# Side-chain swaps in a minibinder against a Roseitalea SH3 domain-containing protein

The starting design is a 90-residue minibinder that rests several strands, a loop and a helix against its target, an SH3 domain-containing protein from an unclassified Roseitalea.

Target sequence, possibly one domain of the protein: MFFQFPPDTIVLGRMRYERPYENPISVRAGDAVRLDEVESKSTDIIGWVWCRGRDGREGWTPQAWLERRGEEWVIQRDFSALELNVEPGDRFLAHFGESGFLFVENARGEKGWVPDGAVELAVN

Starting binder sequence: MIRTFDYPENGIRVEVDEDEKEVYVSVVDGDEDEDPEVIANMFPDGSAVTLLERDGKYYLFHSAFHVLQELTPSEAEEVLREEEEWLARQ

Here is the predicted structure of the unmutated complex.
Amino acid sequence: MFFQFPPDTIVLGRMRYERPYENPISVRAGDAVRLDEVESKSTDIIGWVWCRGRDGREGWTPQAWLERRGEEWVIQRDFSALELNVEPGDRFLAHFGESGFLFVENARGEKGWVPDGAVELAVN
Amino acid sequence: MIRTFDYPENGIRVEVDEDEKEVYVSVVDGDEDEDPEVIANMFPDGSAVTLLERDGKYYLFHSAFHVLQELTPSEAEEVLREEEEWLARQ
């Protein structure tokens, strides 16, 4: 499920997390993707499906951002599956969450996903 | 232990017992008849993710990140499906 953070929300890394994919799927709203139903069932993470874009890049894609158009699936928002590495104490600007992951920006200005369990809300 | 979350813009209070996996929602300065209804409730990773309904509107509450967000009916149906899947795995 999707939710937004208030502006200027900071989360801190609470554990080490190493991103699993160097060059995953990246698509624009309106792009068709191929959903792999078999690979999608290989995870316990609810709300993500394995997709391939037209350029052959693959990755976990939010199921709720896809709409079926006849025999194909179409992404409804610009989406990159790129994840970020996390170390304890890392600071991230949190933009929004989706199905157990947060879309964040690190101190270098890189944007990407982190597991919500790898971070915690900064204490005021 | 009960964690309390106040949302003055919405006029509600949410109380969470993460150990007992219970969520209680009430209006601030109102009658209990006006309390939001808890429609779905799950505790992925020990934090509450809860669907609330009040006056025909739906809200997502997330205790780990202090979020209260209005949802469309379609988004609320997605939360209900996620709760069903979460319950099946418990």

Every structure and outcome here is computed, so each effect on binding is a presumably reasonable estimate, not a measurement.

Much of the interface surrounds the target's N-terminus. Binder residues V49, L60, V79 and E82 gather around target M1, while L60, H62, F65, V67 and Q69 meet target F3. Farther along the binder's helix, E85 and R89 reach the target loop containing D44 and I46. Binder D45 lies near target D116, a pairing of like charges.

Each variant is made from, and compared with, the best design so far, called the template.

## Q69L

The Q69L variant ranks lower than the starting design. On its binder strand, Q69 lies against target F3 and hydrogen-bonds to the backbone of target F2 and Q4. A leucine side chain cannot make those bonds, which may be why the variant has no reliable placement on the target.

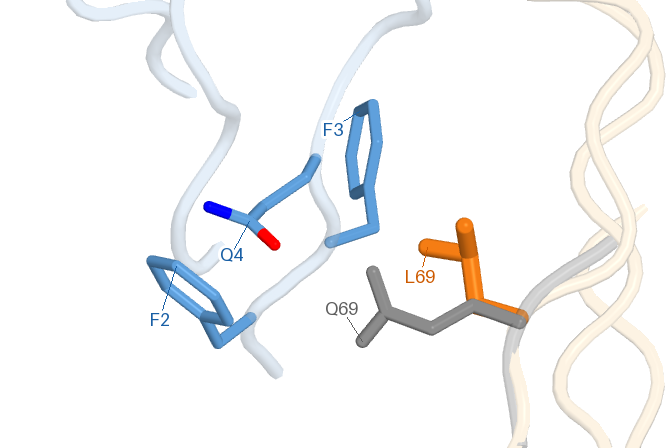
Q69L is overlaid on the template's pose near target F2, F3 and Q4, with the old side chain gray, the new one orange and target residues blue. Each close-up shows one of several predicted models, with close polar atoms joined by dashes; the text follows the consensus of the predictions, so the two can differ.

## F65M, Q69V and R89A

With F65M, Q69V and R89A together, predicted affinity decreases. The swaps remove the loop phenylalanine that meets target F3, F5, L102 and D116, the backbone bonds made by Q69, and R89's bond to the backbone of target D44. No dependable pose emerges, and the loss cannot be assigned to one swap.

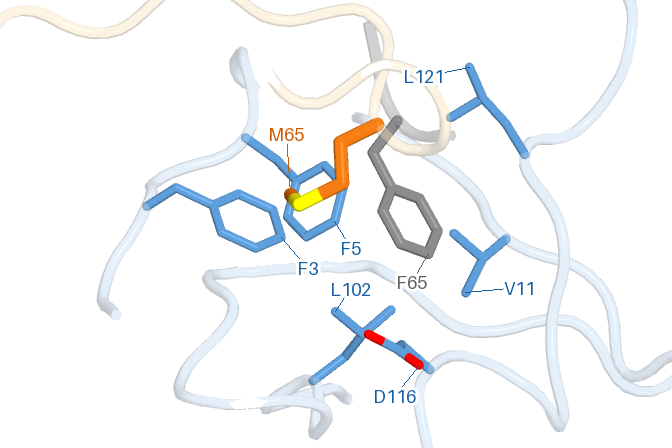
F65M is overlaid on the template's pose among target F3, F5, L102 and D116.

## E82S

E82S leaves the ranking about the same, and the template is kept. The helix glutamate lies against target M1 and hydrogen-bonds to its backbone, whereas the shorter serine only grazes target M1 and I46. Glutamate apparently brings little net benefit, perhaps because partly burying its charge offsets its contacts.

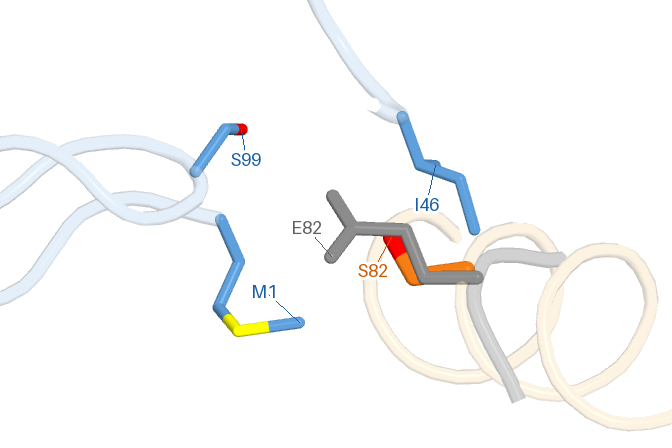
E82S is shown beside target M1, I46 and S99.

## F65H and E85K

The modelled interface deteriorates with F65H and E85K. Histidine puts a more polar ring where F65 meets a largely hydrophobic patch, and lysine reverses the charge of a helix residue resting on target I46. Either could contribute, and the pose is too uncertain to reveal new contacts.

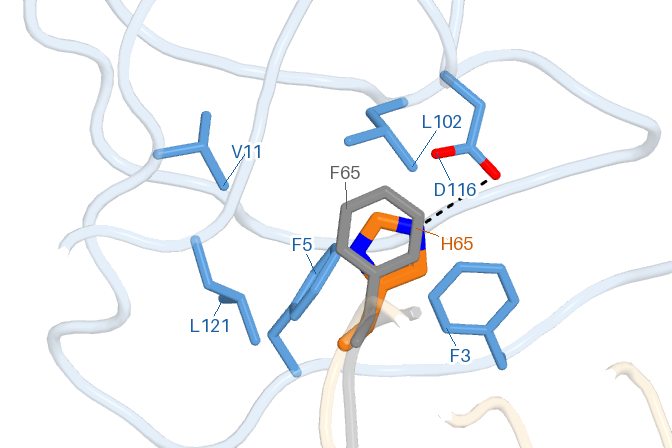
F65H is shown among target F3, F5, L102 and D116.

## R89Y

Predicted affinity is essentially unchanged by R89Y, so the swap is not adopted. Tyrosine still touches target D44, but gives up arginine's bond to that residue's backbone and its contact with target I46. Those interactions at the end of the binder's helix seem dispensable in this template.

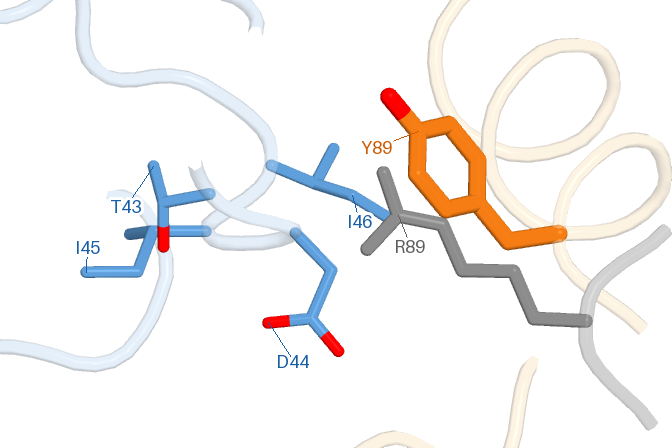
R89Y is shown next to target T43, D44, I45 and I46.

## Q69R and E85L

Pairing Q69R with E85L gives a variant that ranks lower. Arginine can donate hydrogen bonds, but it is longer than glutamine and lacks the amide oxygen, so it may fit the backbone of target F2 and Q4 poorly. Leucine could in principle suit target I46, but without a trustworthy pose or a separate test its effect is unknown.

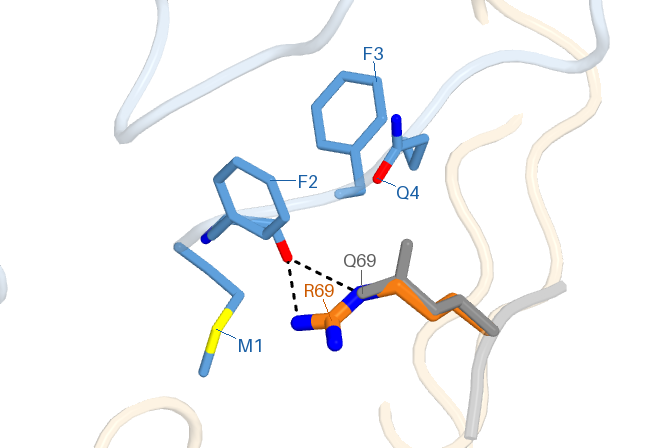
Q69R is shown alongside target M1, F2, F3 and Q4.

## H66Y and V67F

Predicted affinity decreases when H66Y and V67F are combined. In the template these strand neighbours touch target L121 and F3, respectively. Both swaps add bulk, and the binder's position becomes uncertain. Crowding at either site is a possible cause.

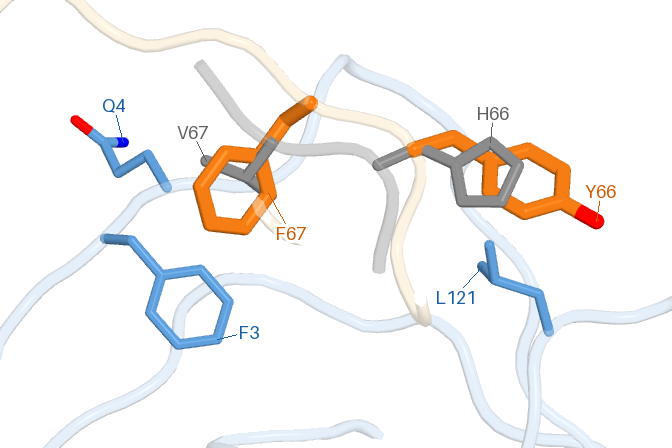
V67F and H66Y are shown with target F3, Q4 and L121.

## F65G

On its own, F65G ranks lower. Glycine removes the whole side chain that lies against target F3, F5, L102 and D116, and the binder no longer settles into a clear pose. This suggests that the ring helps anchor the complex, although glycine may also loosen the binder's loop.

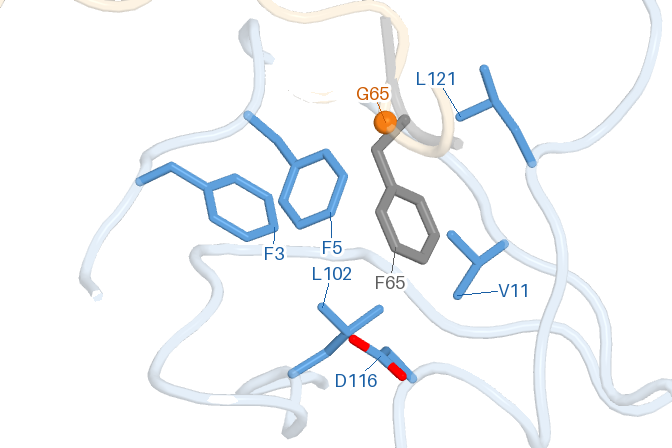
F65G is overlaid on the template's pose near target F3, F5, L102 and D116.

## H66Q, E82Q and W86F

The modelled interface improves greatly with H66Q, E82Q and W86F, and this variant becomes the template. Q66 keeps histidine's contact with target L121. Q82 retains glutamate's interactions with target M1, while adding contact with target I46 and a hydrogen bond to target S99. F86 rests against I46, which tryptophan only brushed, and binder E78 gains contact with target A64.

A neutral amide is easier to bury than a carboxylate and can both donate and accept hydrogen bonds. That makes Q82 an attractive explanation, but this comparison supports only the three swaps as a group.

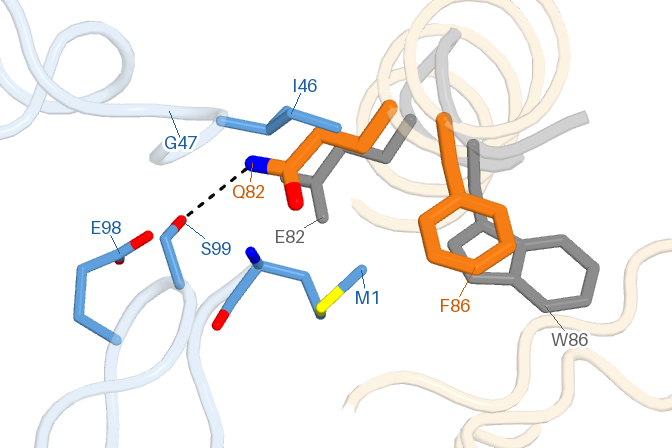
E82Q and W86F are shown near target M1, I46 and S99.

## L60Y, Q69R and R89F

The combination of L60Y, Q69R and R89F ranks far lower than the new template. A bulky tyrosine replaces the strand leucine against target M1 and F3. Also gone are the glutamine that bonds to the backbone of target Q4 and the arginine that bonds to the backbone of target T43 and D44. The variant lacks a credible pose, and the three effects cannot be separated.

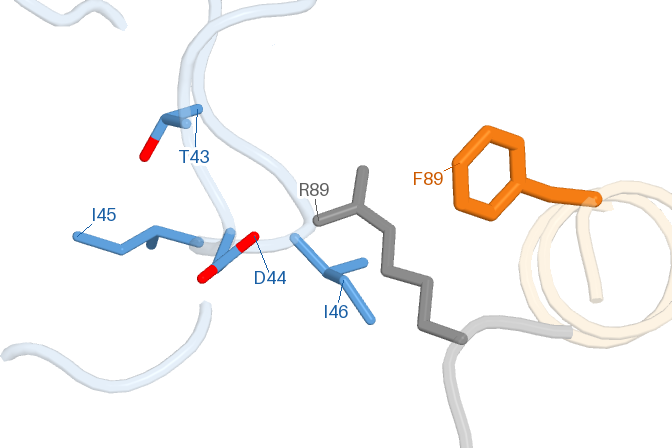
R89F is overlaid on the template's pose beside target T43, D44, I45 and I46.

## L60M and R81A

With L60M and R81A, predicted affinity decreases. Methionine still reaches target M1 and F3, while alanine loses the helix arginine's faint contact with target G47 and Q63. The surroundings also rearrange: target M1 loses binder V49 and meets binder E75 and E78 instead. E78 leaves target A64 and comes close to the like charge of target E98. That rearrangement may be the cost, though either swap could cause it.

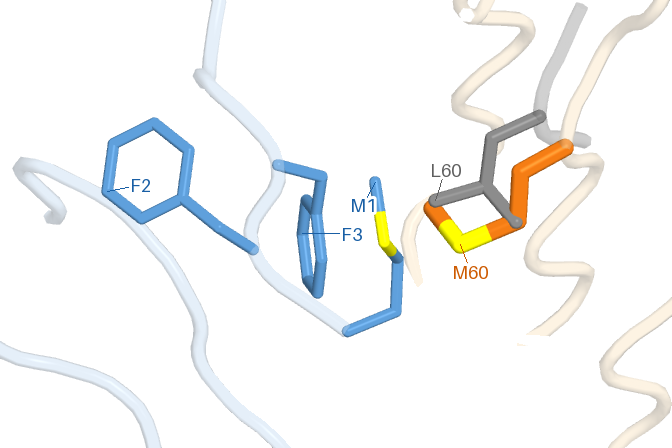
L60M is shown with target M1, F2 and F3.

## L60V, F65L and E85D

The modelled interface deteriorates sharply under L60V, F65L and E85D. All three side chains shrink. V60 loses target F3, L65 loses target D116 and V119, and D85 leaves target I46 and only skims target Q63. The binder shifts, and Q69 loses its bond to the backbone of target Q4. New contacts, including binder M42 and E83 against target I46, evidently do not compensate.

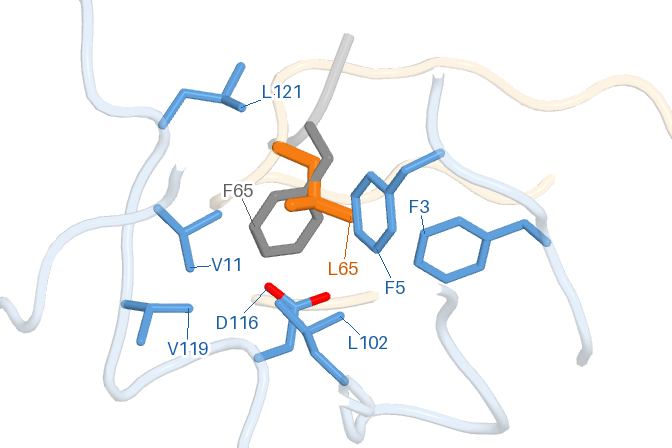
F65L is shown among target F3, F5, L102, D116, V119 and L121.

## L60V

L60V alone also ranks far lower. Leucine spans target M1 and F3, but valine reaches only M1, and binder Q82 loses its packing against M1 as well. Being hydrophobic is therefore not enough at this position. The side chain probably needs the reach to bridge both target residues.

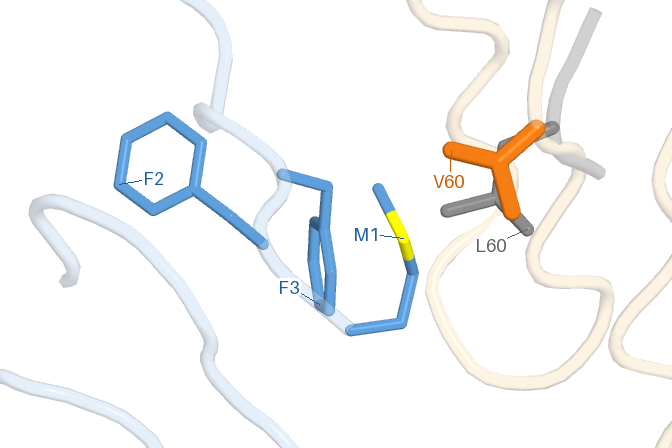
L60V is shown beside target M1, F2 and F3.

## V67I

Predicted affinity increases with V67I, which is carried into the template. Both side chains lie against target F3, so no new partner explains the gain. Isoleucine keeps the beta-branching that suits a strand, and its extra carbon may fill the space beside the target's ring more snugly.

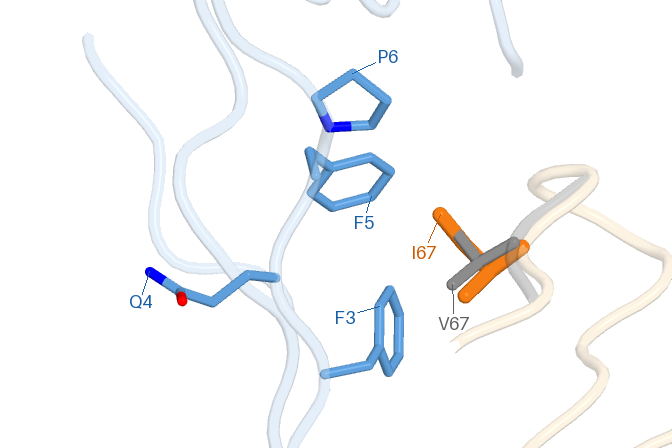
V67I is shown near target F3, Q4, F5 and P6.

## I67K and Q69I

The variant carrying I67K and Q69I ranks far lower. Lysine brings a charge to a hydrophobic contact with target F3, while isoleucine at 69 cannot reproduce glutamine's bond to the backbone of target Q4. Both are plausible mismatches, and the binder cannot be placed with any certainty.

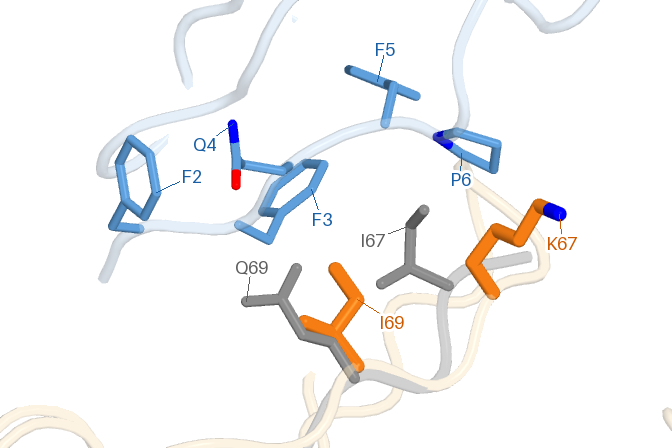
I67K and Q69I are overlaid on the template's pose along target F2 through P6.

## I67F and E78Q

I67F with E78Q produces a large decrease in predicted affinity. Phenylalanine still touches target F3, but Q78 keeps little of glutamate's contact with target A64, and binder R89 no longer rests against target D44. These modest changes do not fully explain the drop. Both variants containing F67 fare poorly, hinting that the ring is too large, though neither tests it alone.

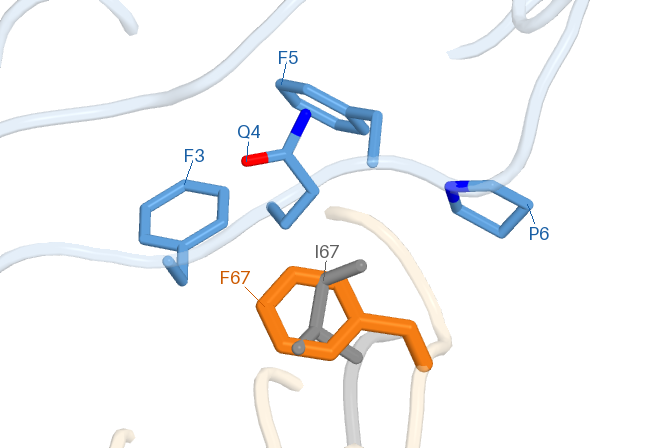
I67F is shown with target F3, Q4, F5 and P6.

## A64K and F86W

With A64K and F86W the modelled interface improves, and both swaps enter the template. In the binder's loop, A64 hardly reaches target L121, whereas K64 hydrogen-bonds to the backbone of target D116 and V119. Lysine's long chain and amino group suit exposed carbonyls, which may outweigh its closeness to the positive charge of target R14.

W86 restores the starting residue and now keeps the contact with target I46, while binder R81 gains a hydrogen bond to target Q63. Neither swap is isolated, but phenylalanine at 86 is evidently not required for a high ranking.

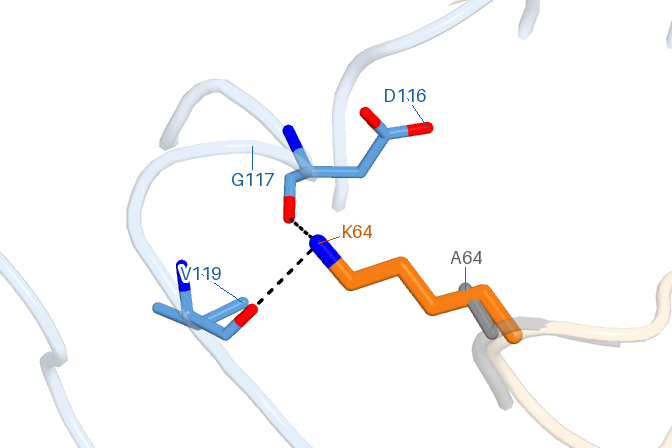
A64K is shown next to target D116, G117 and V119.

## Q82N

Q82N ranks lower, leaving the template unchanged. Asparagine has the same amide on a side chain one carbon shorter. It still touches target I46, but loses glutamine's interactions with target M1 and S99. Binder V49 also loses M1, R81 loses its bond to target Q63, and E78 approaches target E98. Glutamine's length seems necessary to link M1, I46 and S99 at once, which neither glutamate nor serine did earlier.

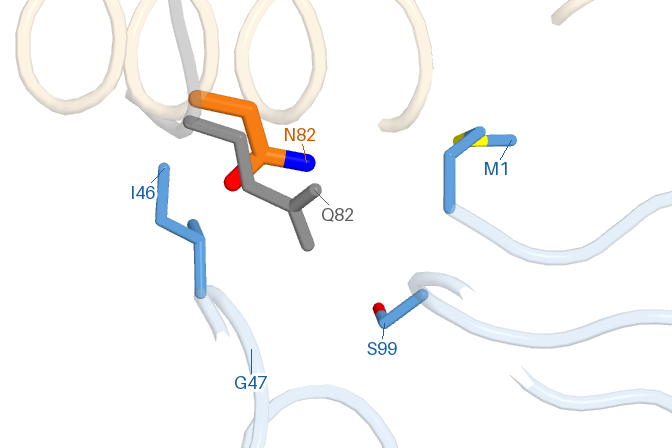
Q82N is shown among target M1, I46, G47 and S99.

## The final design

The best design overall is the A64K and F86W variant, which ranks far higher than the start and has a confidently predicted interface. Its net changes are A64K, H66Q, V67I and E82Q, since position 86 has returned to tryptophan.

Final binder sequence: MIRTFDYPENGIRVEVDEDEKEVYVSVVDGDEDEDPEVIANMFPDGSAVTLLERDGKYYLFHSKFQILQELTPSEAEEVLRQEEEWLARQ

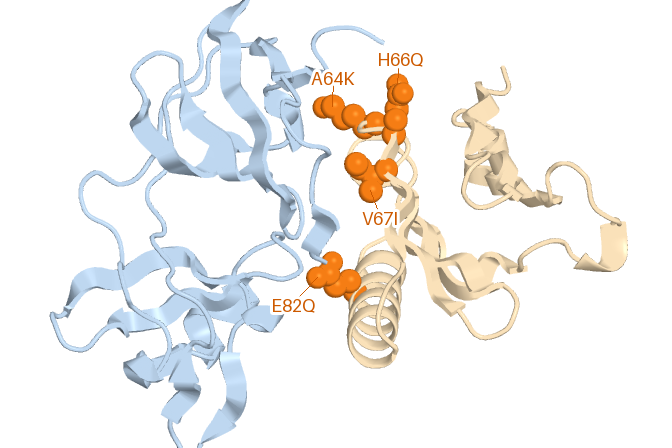
The whole final complex is shown with the target pale blue, the binder pale orange and the side chains that differ from the start as orange spheres.

## What this target wants from a binder

The predictions favor closely fitted hydrophobic side chains around target M1 and F3. On the binder, that means leucine at 60 to bridge the two, isoleucine at 67 against F3, and phenylalanine at 65 to extend the contact across target F5, L102, V119 and L121.

Around this core, they favor polar side chains that reach the target's backbone. Glutamine at 69 bonds to target F2 and Q4, and glutamine at 82 links target M1 with S99. Lysine at 64 reaches target D116 and V119, although its support comes from a paired swap. The end of the helix appears more tolerant: tryptophan and phenylalanine at 86 both occur in improved designs, and tyrosine can replace R89 in the starting design with little change.

The clearest things to avoid are shortening L60 to valine or Q82 to asparagine, removing the side chain at 65, and trading the amide at 69 for a hydrophobic group. Combined swaps also caution, less firmly, against a charge or an aromatic ring at 67 and against arginine at 69. At positions 60, 67 and 82, a single carbon changes the predicted affinity, so side-chain length deserves as much attention as chemical class.